# Nanobody substitutions at a predicted interface with GlpE

The target is the thiosulfate sulfurtransferase GlpE from Peptostreptococcaceae.

Target sequence: MLIMNVNILNSRKISEMVKNNEFKLIIDLREEELYLVGHLPEAVNIPTGEINDNLEHIRSITNEGILLYCANGNQSVTVGKVLLLDGFNNIYSLANGIKNYKYELYK

Starting nanobody, numbered sequentially along the chain: EVQLVESGGGLVQPGRSLTLSCAASGFSVSTTLMGWYRQAPGKQRELVAAILLDKYRHVDSVKGRFTISRDNAKNSIYLQMNSLRPEDTALYYCAAEVDIHLPFDYWGQGTQVTVSS

All structures and binding outcomes here are computational predictions, not measurements.

## 1. D54T

In this binder, D54T is predicted to leave binding about the same. D54, in CDR2, only grazes target N52, and threonine makes no consistent contact. Binder E97 gains packing against target K81, without evident benefit. The starting design remains the incumbent.

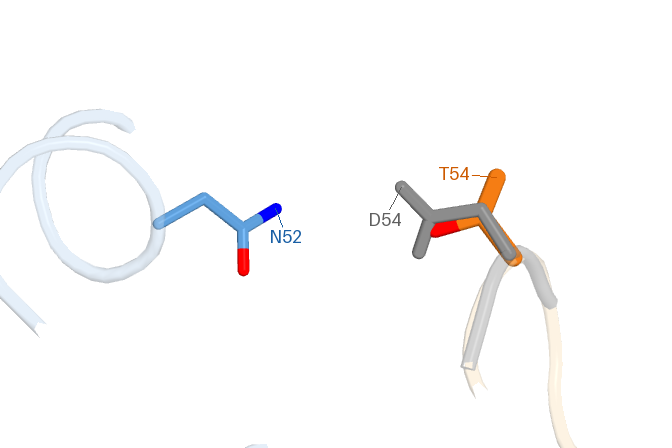
D54T is shown with target N52, with the old side chain in gray, the new one in orange and the target residue in blue. Each close-up shows one of several predicted models, with close polar atoms joined by dashes; the description keeps to bonds found in a majority of the models.

## 2. F104R

F104R probably makes a worse binder, according to the prediction. F104, in CDR3, has no consistent target contact, yet the arginine variant cannot be placed reliably on the target. The contacts do not explain the loss, although the aromatic ring may support the loop. F104 stays.

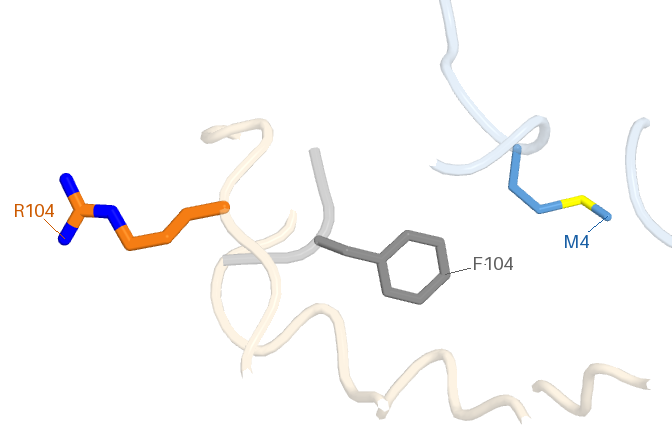
F104R is shown with target M4.

## 3. R57T

Here R57T is examined, and predicted binding is diminished. R57, in CDR2, lies against target L2 and L85 and donates a hydrogen bond to the backbone of target L84. Threonine gives no reliable model of the complex. Its short, branched side chain may be unable to reach those leucines, and it is not kept.

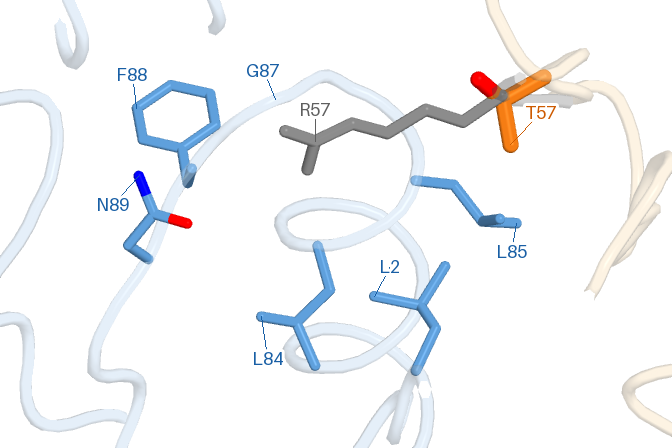
R57T is shown with target L2, L84, L85 and nearby residues.

## 4. E97Y

In this binder, E97Y reduces predicted binding. E97, in CDR3, forms a salt bridge with target K81, whereas the tyrosine variant has no well-defined binding mode. Losing the negative charge opposite the lysine is a plausible cause, though the bulk of the ring could also matter. E97 is retained.

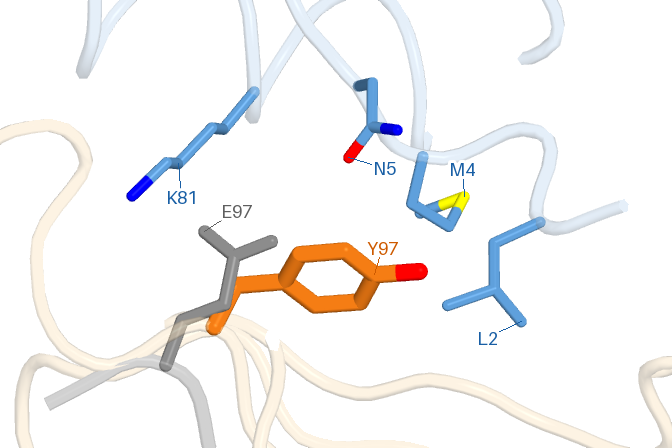
E97Y is shown with target L2, M4, N5 and K81.

## 5. L53Y

L53Y is computed to give what is probably a better binder. L53, in CDR2, makes no consistent target contact, while tyrosine brushes T78 and V82 on a target helix. Binder R57 also gains a hydrogen bond to the backbone of target F88. The longer aromatic side chain may help by reaching a surface that leucine misses. This variant becomes the incumbent.

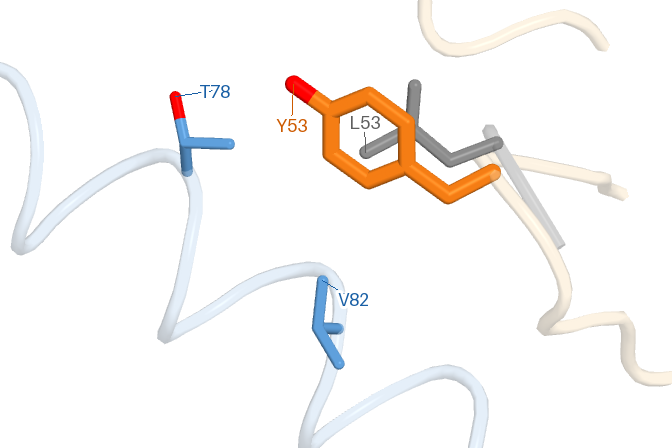
L53Y is shown with target T78 and V82.

## 6. R57Q

This trial examines R57Q, which enhances predicted binding. In the incumbent, R57 rests against target L2, L85 and G87 and forms hydrogen bonds to the backbone of target L84 and F88. Glutamine keeps only the packing against the target's L2 and L85.

Those hydrogen bonds therefore appear dispensable. A neutral side chain of moderate length may cover the leucines without the cost of partly burying a charge. Q57 joins Y53 in the new incumbent.

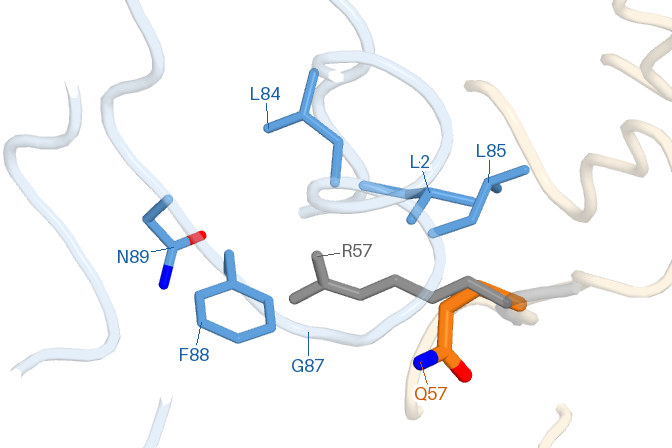
R57Q is shown with target L2, L84, L85, G87, F88 and N89.

## 7. A50I

In this binder, A50I sharply reduces predicted binding. A50, in CDR2, lightly touches target L2, M4 and L85, and with isoleucine the complex cannot be modelled with confidence. Although these neighbours are hydrophobic, there may be room for little more than a methyl group. A50 stays.

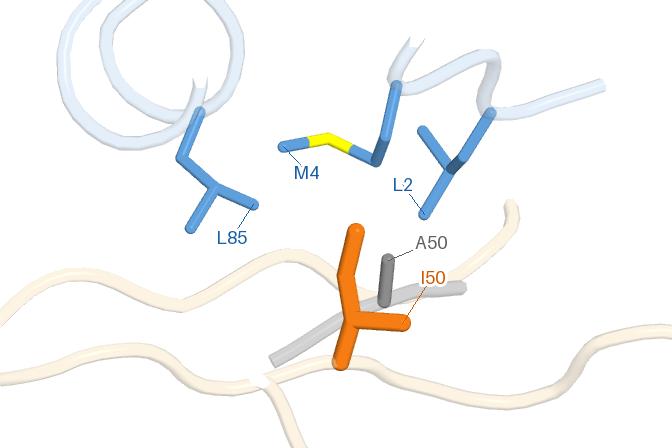
A50I is shown with target L2, M4 and L85.

## 8. I51W

The prediction marks I51W as a probable loss in binding. Both side chains leave this CDR2 position in marginal contact with target L85, so the contacts offer no explanation. The large indole might disturb the nanobody's own packing. The incumbent is unchanged.

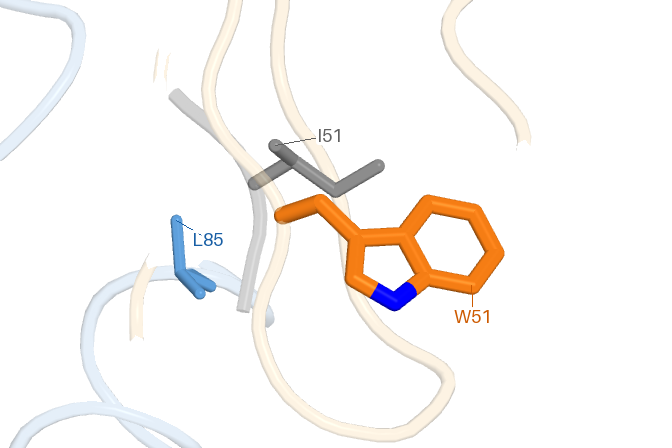
I51W is shown with target L85.

## 9. Y53H

Here Y53H is examined, and predicted binding is greatly diminished. Histidine preserves the tyrosine's light contact with target T78 but loses the one with V82. A smaller, more polar ring may cover this part of the helix less well, although so slight a contact change hardly accounts for the size of the drop. Y53 is retained.

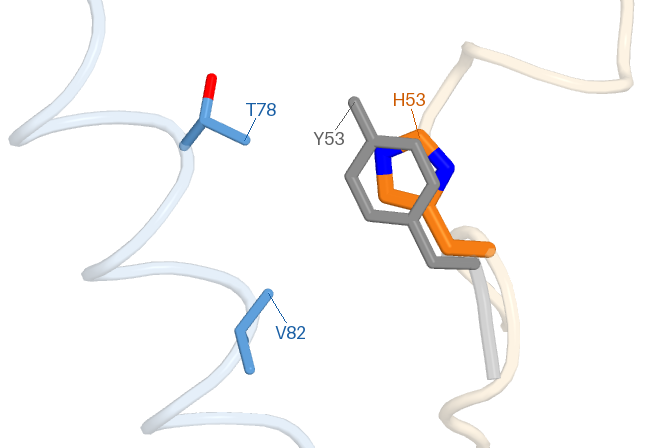
Y53H is shown with target T78 and V82.

## 10. Q57L

In this binder, Q57L is predicted to weaken binding severely. Q57 sits against target L2 and L85, but the leucine variant yields no dependable arrangement of the complex. Hydrophobic partners evidently do not guarantee that a hydrophobic replacement will fit. Glutamine's flexible stem and polar tip may better suit a partly exposed site, and it stays.

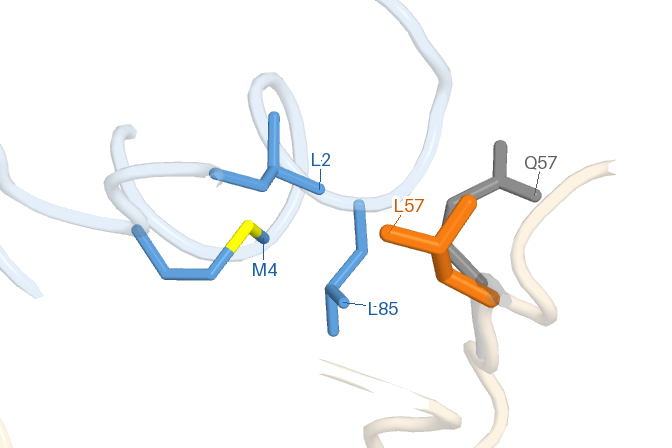
Q57L is shown with target L2, M4 and L85.

## 11. Y56L

Y56L is modelled as a probably weaker binder. This CDR2 position only skims target L85 with either side chain, leaving the loss unexplained by contacts. Tyrosine may help to shape the loop between binder K55 and Q57. The substitution is not kept.

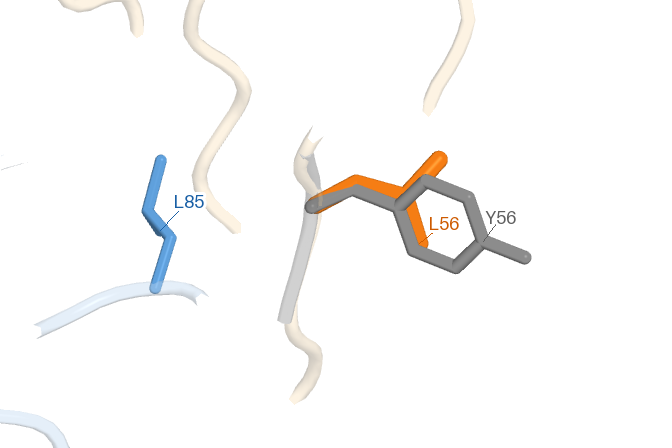
Y56L is shown with target L85.

## 12. K55A

This trial examines K55A, which leaves predicted binding essentially unaffected. K55, in CDR2, lies against target V82 and L85 and forms a salt bridge with target D86. Alanine keeps the packing but loses the bridge, while binder L52 gains contact with target V82. The bridge may contribute little, or the new packing may offset its loss. The incumbent keeps K55.

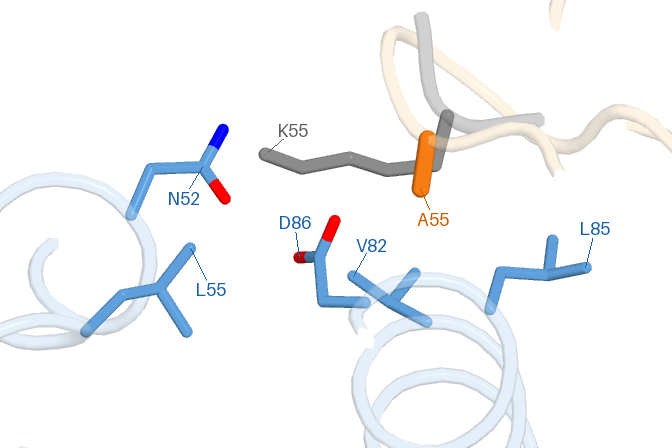
K55A is shown with target N52, L55, V82, L85 and D86.

## 13. Q57K

In this binder, Q57K lowers predicted binding. Lysine maintains glutamine's packing against target L2 but gives up that against L85. Together with the arginine result, this suggests that a positive charge is less suitable here. Neutrality alone seems insufficient, since threonine and leucine also fare poorly. Q57 remains.

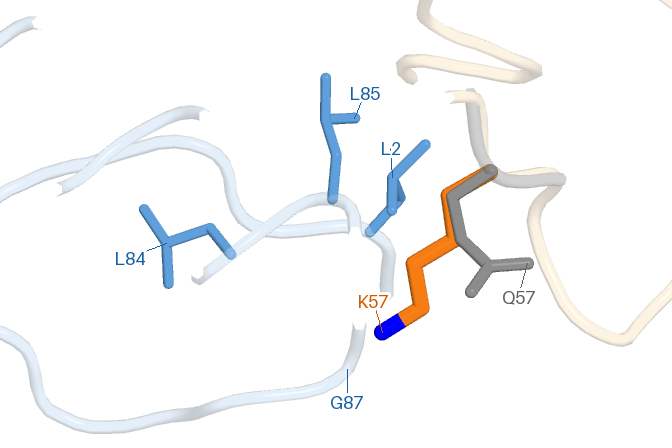
Q57K is shown with target L2, L84, L85 and G87.

## 14. Y53R

Y53R probably makes a far worse binder, according to the prediction. The tyrosine's light contacts with target T78 and V82 disappear, and arginine finds no consistent partner. With leucine and histidine also inferior, the position appears to favor a large, uncharged aromatic ring. Y53 stays.

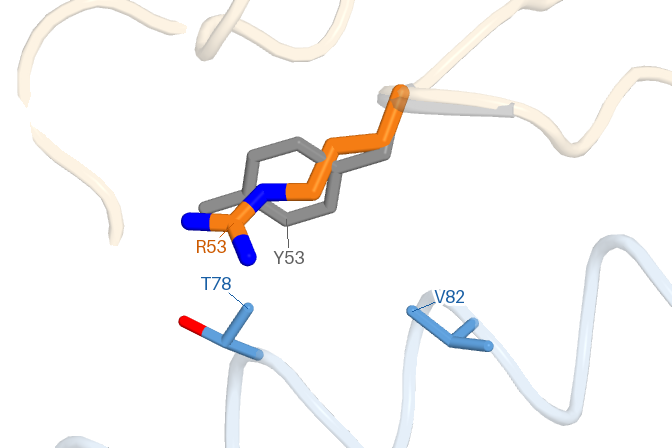
Y53R is shown with target T78 and V82.

## 15. P103M

Here P103M is examined, and predicted binding is about the same. Proline and methionine at this CDR3 position both just reach target N5. Binder Q57 loses its packing against target L85 at no apparent net cost. The loop does not seem to depend on proline's rigidity here, but with no gain the incumbent stands.

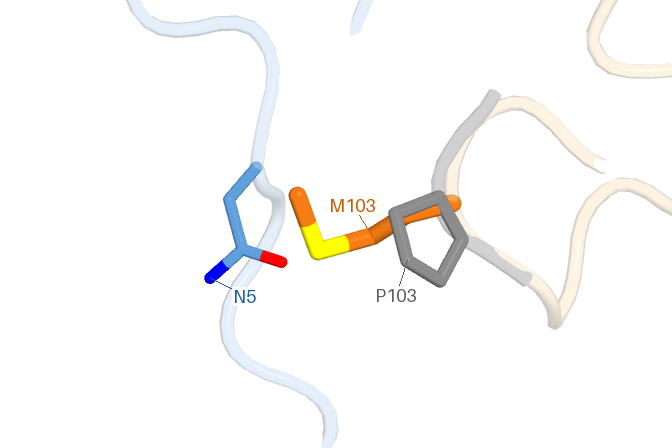
P103M is shown with target N5.

## 16. H101Q

In this binder, H101Q greatly reduces predicted binding. H101, in CDR3, makes light contact with target I8 and N74 in the incumbent. Glutamine does the same and also grazes target V77, so these contacts do not explain the drop. H101 forms a hydrogen bond to target N74 in the starting design, and its rigid ring may present a polar group in a way that glutamine cannot. H101 is retained.

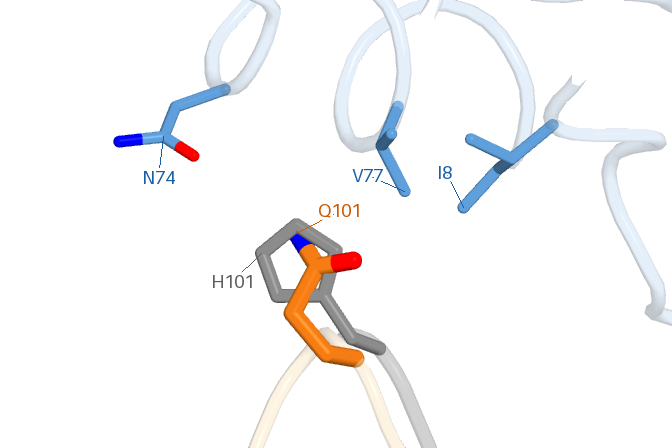
H101Q is shown with target I8, N74 and V77.

## 17. L33F

The prediction marks L33F as a probable gain in binding. L33, in CDR1, rests against target M4 and K81, and phenylalanine keeps both contacts while extending to target L85. In CDR3, binder I100 gains packing against target K81 and loses it against N74. The larger ring plausibly fills more of the space between the target's N-terminal segment and its helix. This variant becomes the incumbent.

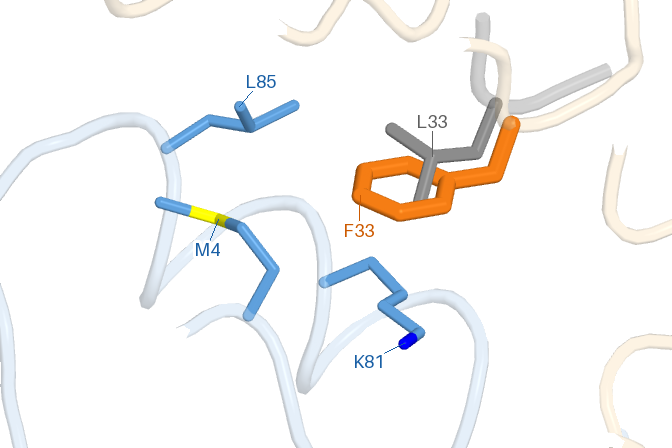
L33F is shown with target M4, K81 and L85.

## 18. I100Y

This trial examines I100Y, which diminishes predicted binding. I100 lies against target V77 and K81. Tyrosine keeps the V77 contact, loses K81, and both packs against and hydrogen-bonds to target N74. Binder H101 meanwhile loses its own hydrogen bond to that asparagine. The new bond thus appears to replace an existing one while sacrificing nonpolar packing, and I100 stays.

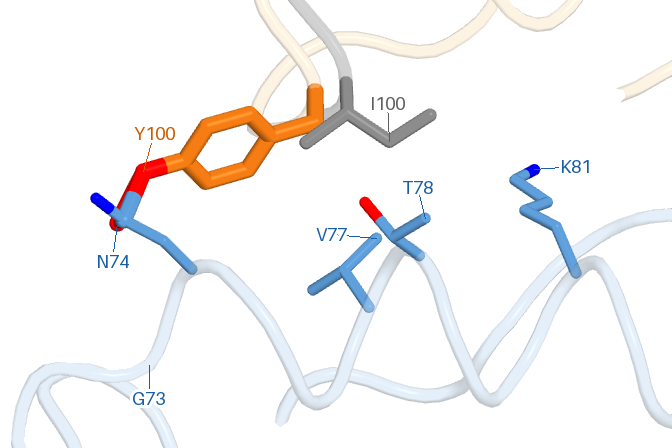
I100Y is shown with target G73, N74, V77, T78 and K81.

## The best design and what the predictions favor

The best design is L33F+L53Y+R57Q. It has a confidently modelled interface and is predicted to bind far better than the starting nanobody.

Final sequence: EVQLVESGGGLVQPGRSLTLSCAASGFSVSTTFMGWYRQAPGKQRELVAAILYDKYQHVDSVKGRFTISRDNAKNSIYLQMNSLRPEDTALYYCAAEVDIHLPFDYWGQGTQVTVSS

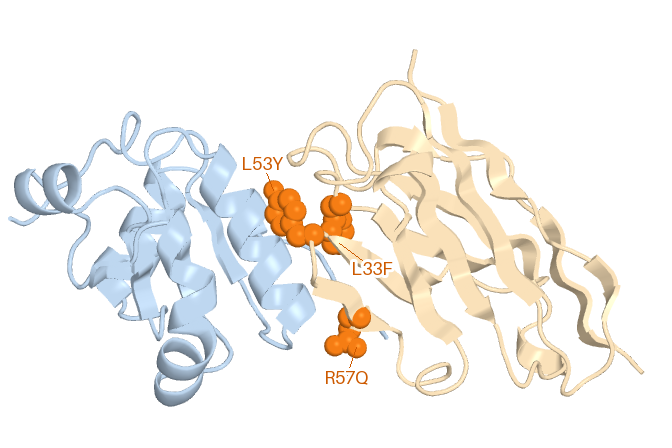
The final complex is shown with the target in pale blue, the binder in pale orange and the side chains that differ from the start as orange spheres.

The predictions favor a binder that covers both the target's hydrophobic N-terminus (M1, L2 and M4) and its helical face from N74 to D86. In the final model, binder L47, Q57 and V59 cover the N-terminus, with Q57 now against target L2 and M4. Binder Y53, K55, E97, I100 and H101 line the helix, and F33 spans the two surfaces.

Among the side chains tried, the preferred ones are phenylalanine at binder position 33, tyrosine at 53 against target T78, and neutral, polar glutamine at 57. Binder position 50 is best left small. In CDR3, the predictions favor an acidic E97 opposite target K81, an aliphatic I100 against target V77 and K81, and H101 as the hydrogen-bond partner of target N74. Binder positions 54, 55 and 103 each tolerate the one substitution tried, even at the cost of the salt bridge to target D86.

The changes to avoid in the binder are added bulk at 50, histidine or arginine at 53, positively charged or branched side chains at 57, tyrosine at 97 or 100, and glutamine at 101. The predictions also favor keeping binder I51, Y56 and F104, whose replacement is costly despite their having little or no contact with the target.